Antibody substitutions against a Cro/C1-type HTH DNA-binding domain protein

The target is a Cro/C1-type HTH DNA-binding domain protein: MYHVDVNKLNGKIAERNTTKEALADAIGINRSTFYRRLKTSTLTIRDIHGICKELSLTANEAVEIFLAA

The starting antibody Fv, numbered sequentially along each chain, is: VH: EVQLQQSGAELVKPGASVKISCKASGYTFTSHDMNWVKQSRGKSLEWIGYIYPRRDSTNYNQRFKGKATLTVDKSSSTAYIQLNSLTSEDSAVYYCARQKDDEVDALDYWGQGTSVTVSS VL: DIVMTQTTSSLSASLGDRVTISCRASQDIGDDLNWYQQKPDGTVKLLLYYATTLQSGVPSRFSGSGSGTDYSLTISNLEPEDIATYYCQQSDLNPWTFGGGTKLEIK

Here is the predicted structure of the unmutated complex.
Amino acid sequence: MYHVDVNKLNGKIAERNTTKEALADAIGINRSTFYRRLKTSTLTIRDIHGICKELSLTANEAVEIFLAA
Amino acid sequence: EVQLQQSGAELVKPGASVKISCKASGYTFTSHDMNWVKQSRGKSLEWIGYIYPRRDSTNYNQRFKGKATLTVDKSSSTAYIQLNSLTSEDSAVYYCARQKDDEVDALDYWGQGTSVTVSS
Amino acid sequence: DIVMTQTTSSLSASLGDRVTISCRASQDIGDDLNWYQQKPDGTVKLLLYYATTLQSGVPSRFSGSGSGTDYSLTISNLEPEDIATYYCQQSDLNPWTFGGGTKLEIK
């Protein structure tokens, strides 16, 4: 079952000098919504597309973060 | 017991500003986002945004950017909304509402509401 | 913005009745739906969150159902204190949006 690699995601957030809260705002959801979806592994495709765009992730980075085994 | 006590009704002229307070008690103020909601005469509710008191970080409904400014005073456990350049369209009841927790997107306690009337 | 529609703006029922209030979202909101009760004096209470989860202290005669775009609030065994306006609200996407409300009157 795939899951989000939160450590790699946190690394990219830090690399871009931003926060989970600012990222949530940029992708159009509330902070609490983002935290819940991360914790429960229920990020939507819309969420993932927004994260990839905001953090300027390459396709390989997106696979490593969002399709972790 | 959680309580949100809002400041009293405001009657103001067009172009003025108003600042509404929301004093919180019965919980750790910095642990919950404070939201603001507008209810216009048509009974429609509009989410204005929230402020996270621990970081003073805000998130606004785009419709209210430039109109509303959300702030907090952590020492008095009080949240504020300032409304600028008031017009008759800003006449409404304004509520503060506490977010249940960091992972639940629901507003579990609401203030009593503050009526703002903008008259010429 | 996600538009939340409560097609019934006003509803009359008798004490003891079972009442269902409908709410439709303009797109799938993934059960990110809350229900609020606003009494005539303006006080607002959270009834349900995540479409079906009952808030602490809310009587069990309140229940929620639905998924995707179609949601309902059901009040069984209607009581006089249930005179209020009921609002659905989505939290799936900013800005959070509310339905227009359903005013419940007891005849």

Every structure and binding effect described here comes from computation, and none has been measured.

1. What does heavy Y52→V, in CDR-H2, do to the starting design? Prediction: the variant scores about level with it, and the start remains the incumbent. Tyrosine lies against target R31, and the smaller valine does too, although light L93 loses its contact with target R46. The aromatic ring appears dispensable when another nonpolar group can meet the arginine.

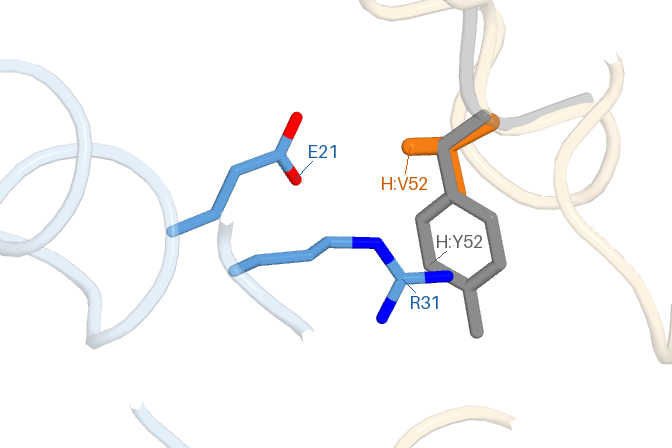
Heavy Y52→V near target E21 and R31, with the old side chain gray, the new one orange and target residues blue. These views use one predicted model apiece and draw its polar contacts as dashes; the text counts only contacts that most of the models share.

2. How does heavy V104→N / light G30→A, in CDR-H3 and CDR-L1, compare? Prediction: a large gain, making this the incumbent. Heavy 104 only grazes target S32 before and after, while light A30 comes just within reach of target R37 and T44. Elsewhere, heavy D33, Y50 and Q99 gain hydrogen bonds to target N30, and some contacts go, including the salt bridge from heavy D105 to target R36. The loops may settle differently, but neither substitution can be credited alone.

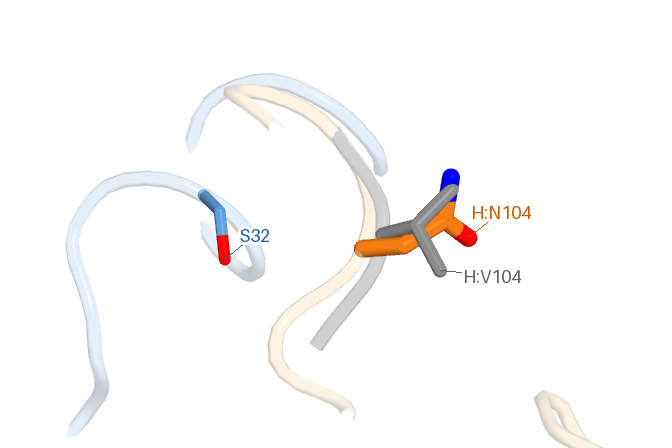
Heavy V104→N beside target S32.

3. What if the same CDR-H3 position changes again, with heavy N104→Y? Prediction: this variant scores above the incumbent and replaces it, carrying light A30 along. Where asparagine merely brushed target S32, tyrosine rests against target R36. An aromatic ring suits the flat, positively charged end of arginine, so this contact plausibly accounts for the gain.

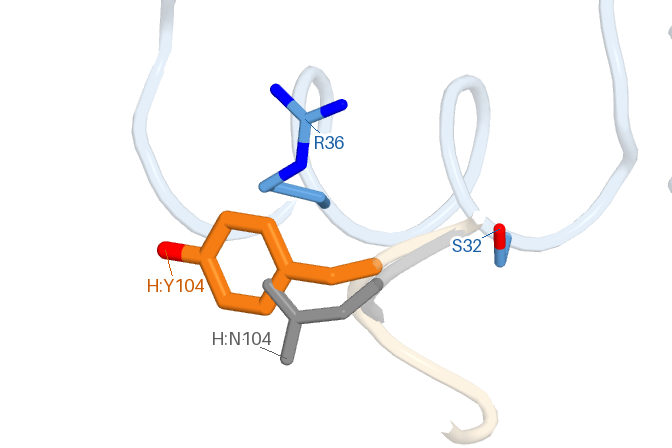
Heavy N104→Y with target S32 and R36.

4. What follows from exchanging an acid for its amide in CDR-L3, with light D92→N? Prediction: a large loss, so D92 stays. The aspartate forms salt bridges with target R37 and R46. Asparagine hydrogen-bonds to both but offers no opposite charge, and a new salt bridge from heavy D102 to target R31 does not compensate. Because the two side chains are so alike in shape, charge is probably what matters here.

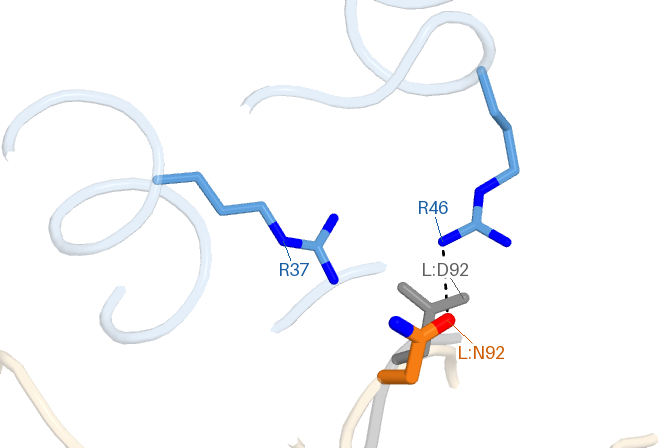
Light D92→N with target R37 and R46.

5. How does an acid fare beside target R31, with heavy Y52→E? Prediction: it scores below the incumbent. Glutamate replaces the tyrosine's packing with a salt bridge, but heavy R55 now sits near the like charge of target R31. Heavy D33 and Q99 also lose hydrogen bonds in the target N30 and S32 patch, while heavy D105 gains some there. Since valine was tolerated, the added charge and the rearrangement around it are likelier causes than the missing ring.

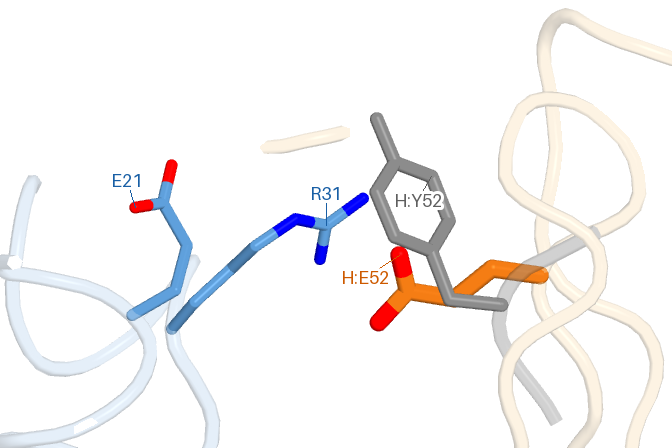
Heavy Y52→E near target E21 and R31.

6. What is the effect of heavy D33→L / light I29→L, in CDR-H1 and CDR-L1? Prediction: the pair falls far below the incumbent. Heavy D33 offered a hydrogen bond to target N30 and a salt bridge to target R31. Leucine makes no lasting contact there, and heavy Y52 also comes away from that arginine. Light 29 only skims target R37 in either form. Removing the acid is the more probable cause, though this variant does not isolate it.

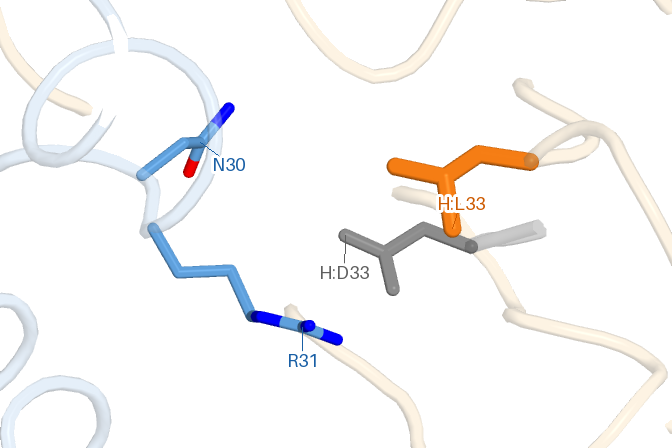
Heavy D33→L with target N30 and R31.

7. Does heavy D102→N, in CDR-H3, make a difference? Prediction: essentially no change, and the incumbent stands. The aspartate has only a glancing contact with target S32, and asparagine is similarly marginal against target R31 and S32. Set beside light D92→N, this suggests that an acid's value depends on having a steady positive partner.

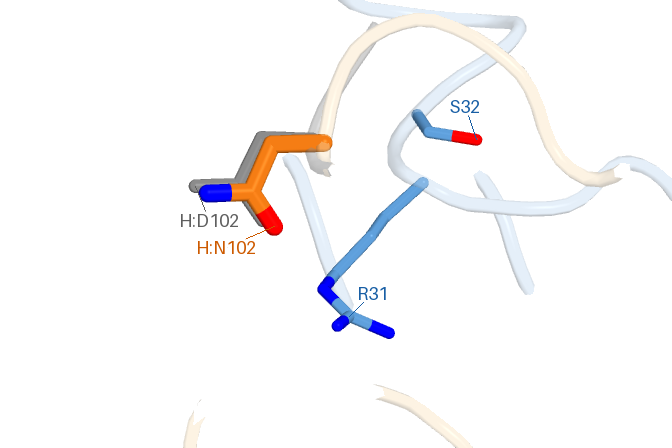
Heavy D102→N near target R31 and S32.

8. Where does heavy Y104→D / light D31→G, in CDR-H3 and CDR-L1, land? Prediction: far below the incumbent. Heavy D104 scarcely reaches target S32 and R36, so the ring's packing is gone and no salt bridge forms in its place. Heavy D33, Y50 and Q99 lose their hydrogen bonds to target N30, although heavy D102 and E103 pick up other contacts. Light 31 has no stable target contact either way. That points toward heavy 104, but glycine could also loosen the light loop.

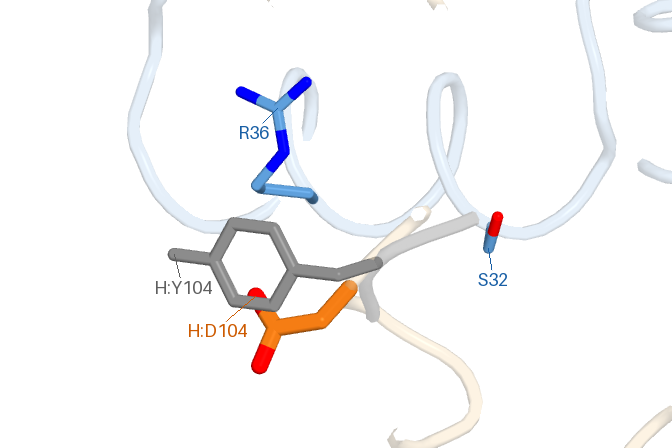
Heavy Y104→D with target S32 and R36.

9. What happens when heavy R55→M takes a positive charge out of CDR-H2? Prediction: the result is roughly a tie, and R55 is retained. Arginine forms a salt bridge with target E21, which methionine hardly reaches. The bridge seems to add little, perhaps because the attraction only just repays the cost of drawing both charges away from water.

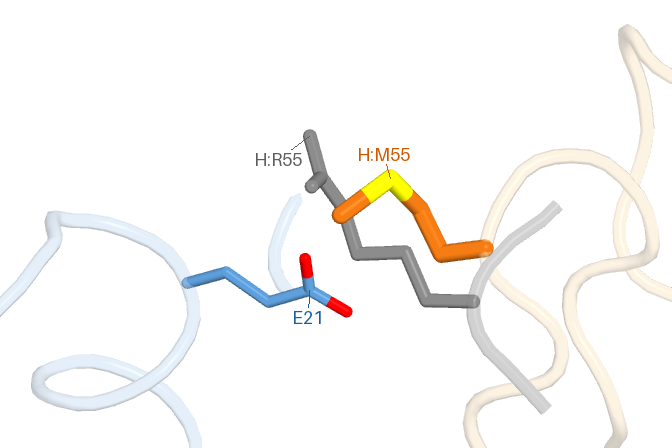
Heavy R55→M beside target E21.

10. How does heavy D101→N / light L93→M, in CDR-H3 and CDR-L3, perform? Prediction: a loss against the incumbent. Heavy 101 stays at the fringe of target S32. Light L93 fits against both target G28 and R46, whereas methionine keeps only the arginine contact. Heavy D102 gains a salt bridge to target R31 without rescuing the variant. Branched leucine may fill its site better, but the two substitutions cannot be separated.

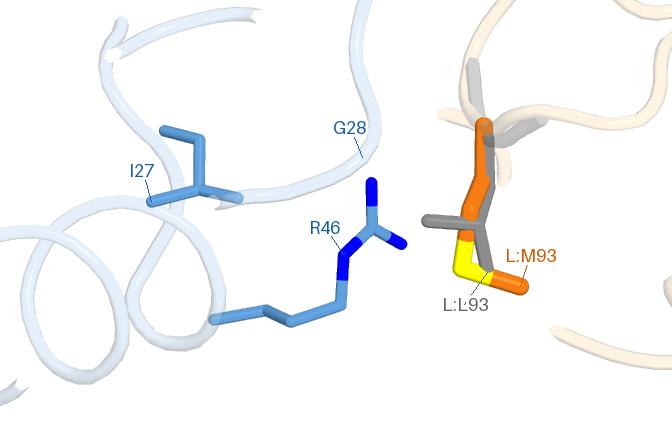
Light L93→M with target I27, G28 and R46.

11. What comes of heavy Y104→N / light N94→E, in those same two loops? Prediction: the variant scores below the incumbent. Heavy 104 gives up target R36 and returns to a faint contact with target S32. Light E94 preserves the packing and main-chain hydrogen bond with target G28 and adds a bond to the backbone of target N30, but it brings negative charge close to target D25. Undoing variant 3 could explain the loss by itself, so the glutamate's effect is uncertain.

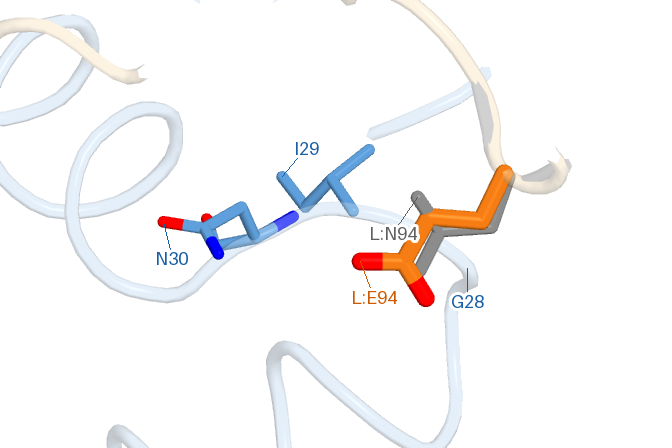
Light N94→E with target G28, I29 and N30.

12. What does heavy Y104→T do on its own? Prediction: it brings a large loss. Threonine just grazes target S32 and leaves target R36 without the ring. The backbone hydrogen bond between heavy E103 and that arginine also disappears, as do the bonds from heavy D33 and Y50 to target N30. This single substitution supports the inference that heavy 104 benefits from a side chain long and flat enough to lie along the arginine.

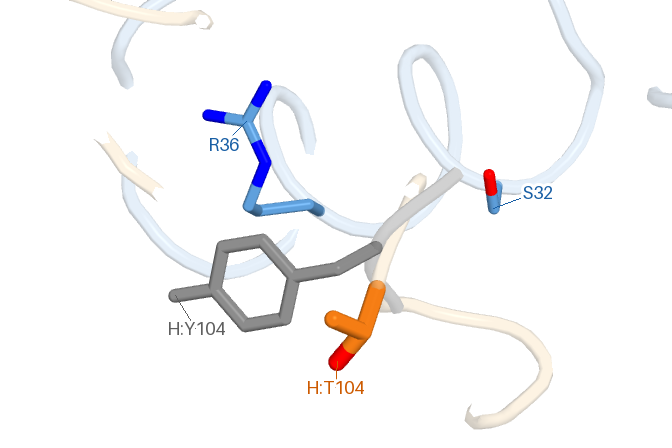
Heavy Y104→T with target S32 and R36.

13. How does light Y50→M, in CDR-L2, measure up? Prediction: it scores below the incumbent, so tyrosine stays. Both side chains sit against target R36, and the contacts alone do not explain the difference. One possibility is that a rigid aromatic face suits arginine better than flexible methionine does.

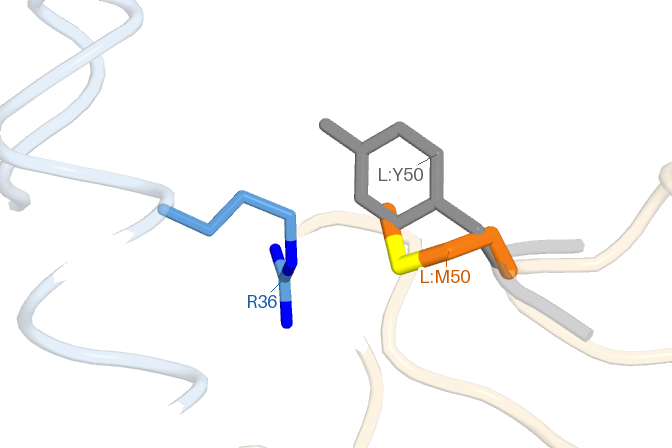
Light Y50→M beside target R36.

14. What if neighbors in CDR-L3 change together, as light L93→S / light N94→Y? Prediction: a loss. Serine gives up leucine's packing with target G28 and R46, and only brushes target G28 and I29. Tyrosine keeps the main-chain bond to target G28, spreads over target I29 and N30, and hydrogen-bonds to the latter. Meanwhile, heavy D33 and Y50 lose their contacts with target N30. Either the missing leucine or the added bulk could be responsible.

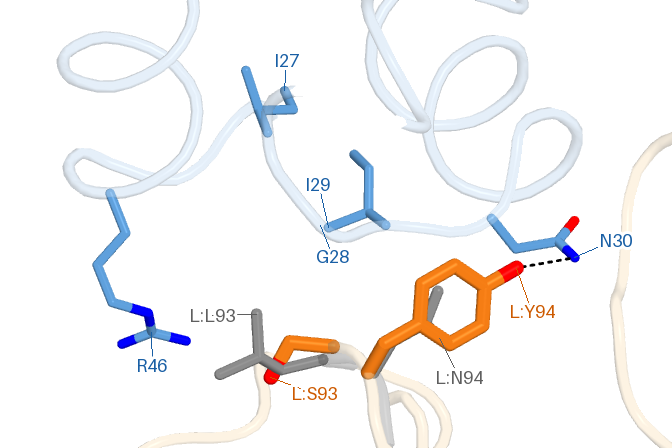
Light L93→S / light N94→Y with target I27, G28, I29, N30 and R46.

15. What does a larger side chain do in CDR-H2, with heavy S57→Y? Prediction: the variant comes in below the incumbent. Serine hydrogen-bonds to target E21, while tyrosine lies across target E21 and D25 and bonds to D25 instead. Heavy D33 and Y50 again lose their contacts with target N30. The ring may shift how the antibody sits, but the cause is unclear, and the broader local contact yields no predicted benefit overall.

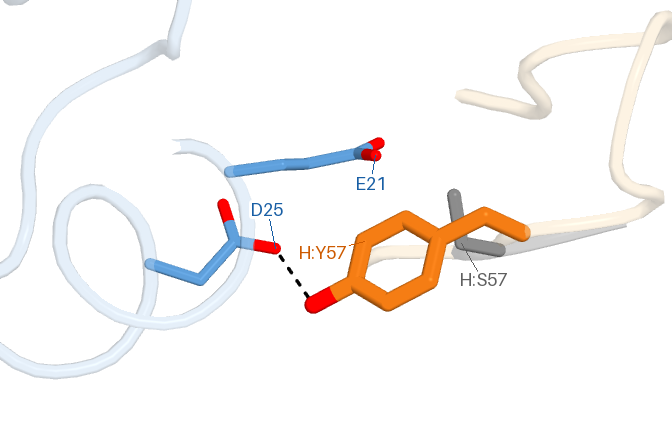
Heavy S57→Y with target E21 and D25.

16. How does CDR-H3 respond to heavy D105→P? Prediction: a gain, and this variant becomes the incumbent. Aspartate touched target N30 and hydrogen-bonded to target T33. Proline gives up that bond and nestles against target N30 and S32, and its ring may also hold the loop in a suitable shape. Heavy D33 and Y50 lose the same target N30 contacts as in variants 14 and 15, so those contacts alone are unlikely to explain the earlier losses.

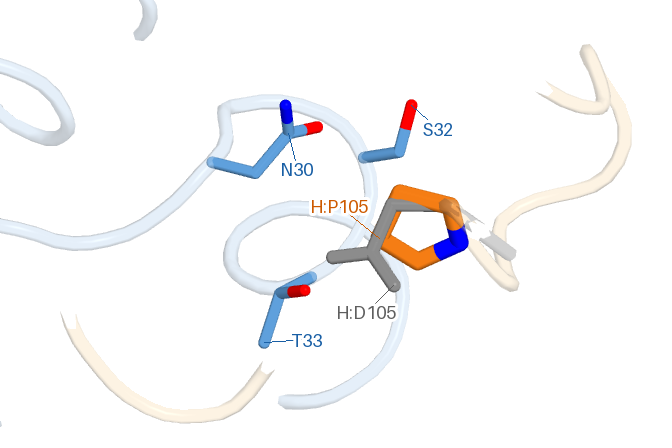
Heavy D105→P with target N30, S32 and T33.

17. What results from light D32→N / light Y50→G, in CDR-L1 and CDR-L2? Prediction: the pair scores far below the incumbent. Light D32 formed salt bridges with target R36 and R37, while asparagine manages only a hydrogen bond to R36. Glycine at light 50 removes the ring from that same arginine. Light D92 and L93 also lose contacts, although heavy D33 and Y50 regain theirs with target N30. Stripping both charge and packing from target R36 is a likely cause, with each substitution's share unknown.

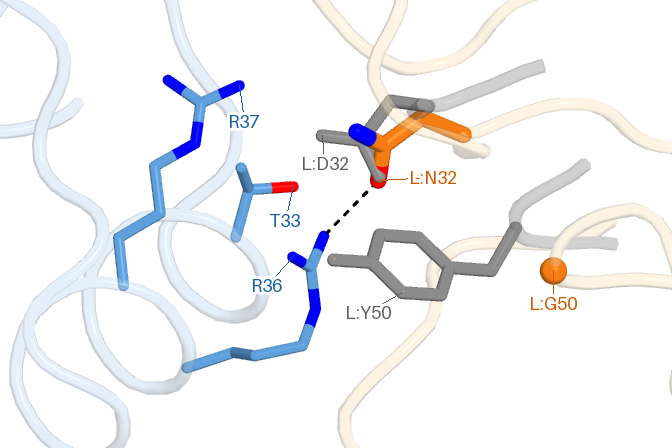
Light D32→N / light Y50→G with target T33, R36 and R37.

The best design overall is variant 16, which carries heavy V104→Y / heavy D105→P / light G30→A. It shows a large predicted gain over the start, and its interface is modelled with confidence.

Its sequence is: VH: EVQLQQSGAELVKPGASVKISCKASGYTFTSHDMNWVKQSRGKSLEWIGYIYPRRDSTNYNQRFKGKATLTVDKSSSTAYIQLNSLTSEDSAVYYCARQKDDEYPALDYWGQGTSVTVSS VL: DIVMTQTTSSLSASLGDRVTISCRASQDIADDLNWYQQKPDGTVKLLLYYATTLQSGVPSRFSGSGSGTDYSLTISNLEPEDIATYYCQQSDLNPWTFGGGTKLEIK

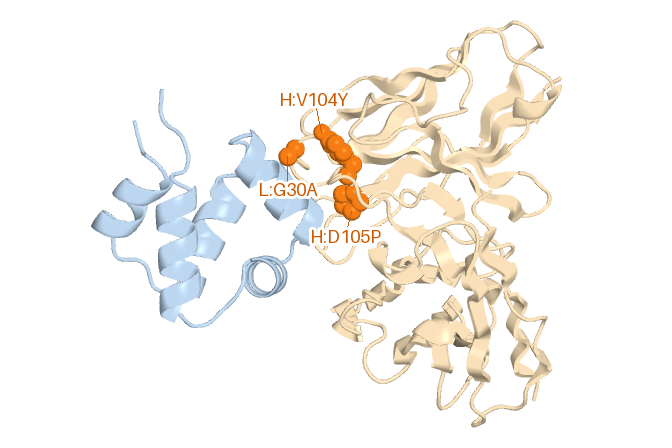
The whole final complex, with the target pale blue, the antibody pale orange and the side chains that differ from the start as orange spheres.

The predictions favor a binder that meets this target's arginines with well-placed acids and aromatic rings. The clearest case for an acid is light D92, which pairs with target R37 and R46. Light D32, facing target R36 and R37, and heavy D33, facing target R31, also look important, though each was changed only alongside another residue. Around target R36, tyrosine is favored at both heavy 104 and light 50. Beside target R31, heavy 52 accepts either tyrosine or valine.

Along target G28 to S32, the predictions favor close fit, with proline at heavy 105 and, less certainly, leucine at light 93. Light N94 holds a main-chain bond to target G28, and light A30 is worth keeping as part of a favorable pair. Light W96 against target N30 and heavy E103 paired with target K39 also belong to the modelled interface, but neither was varied.

The predictions disfavor neutralizing the acids that steadily pair with arginines, replacing the rings around target R36, placing glutamate at heavy 52 or enlarging heavy 57 to tyrosine. The charges at heavy 55 and 102 appear optional. An added salt bridge or hydrogen bond does not by itself mean a predicted gain, so each is best judged together with what changes around it.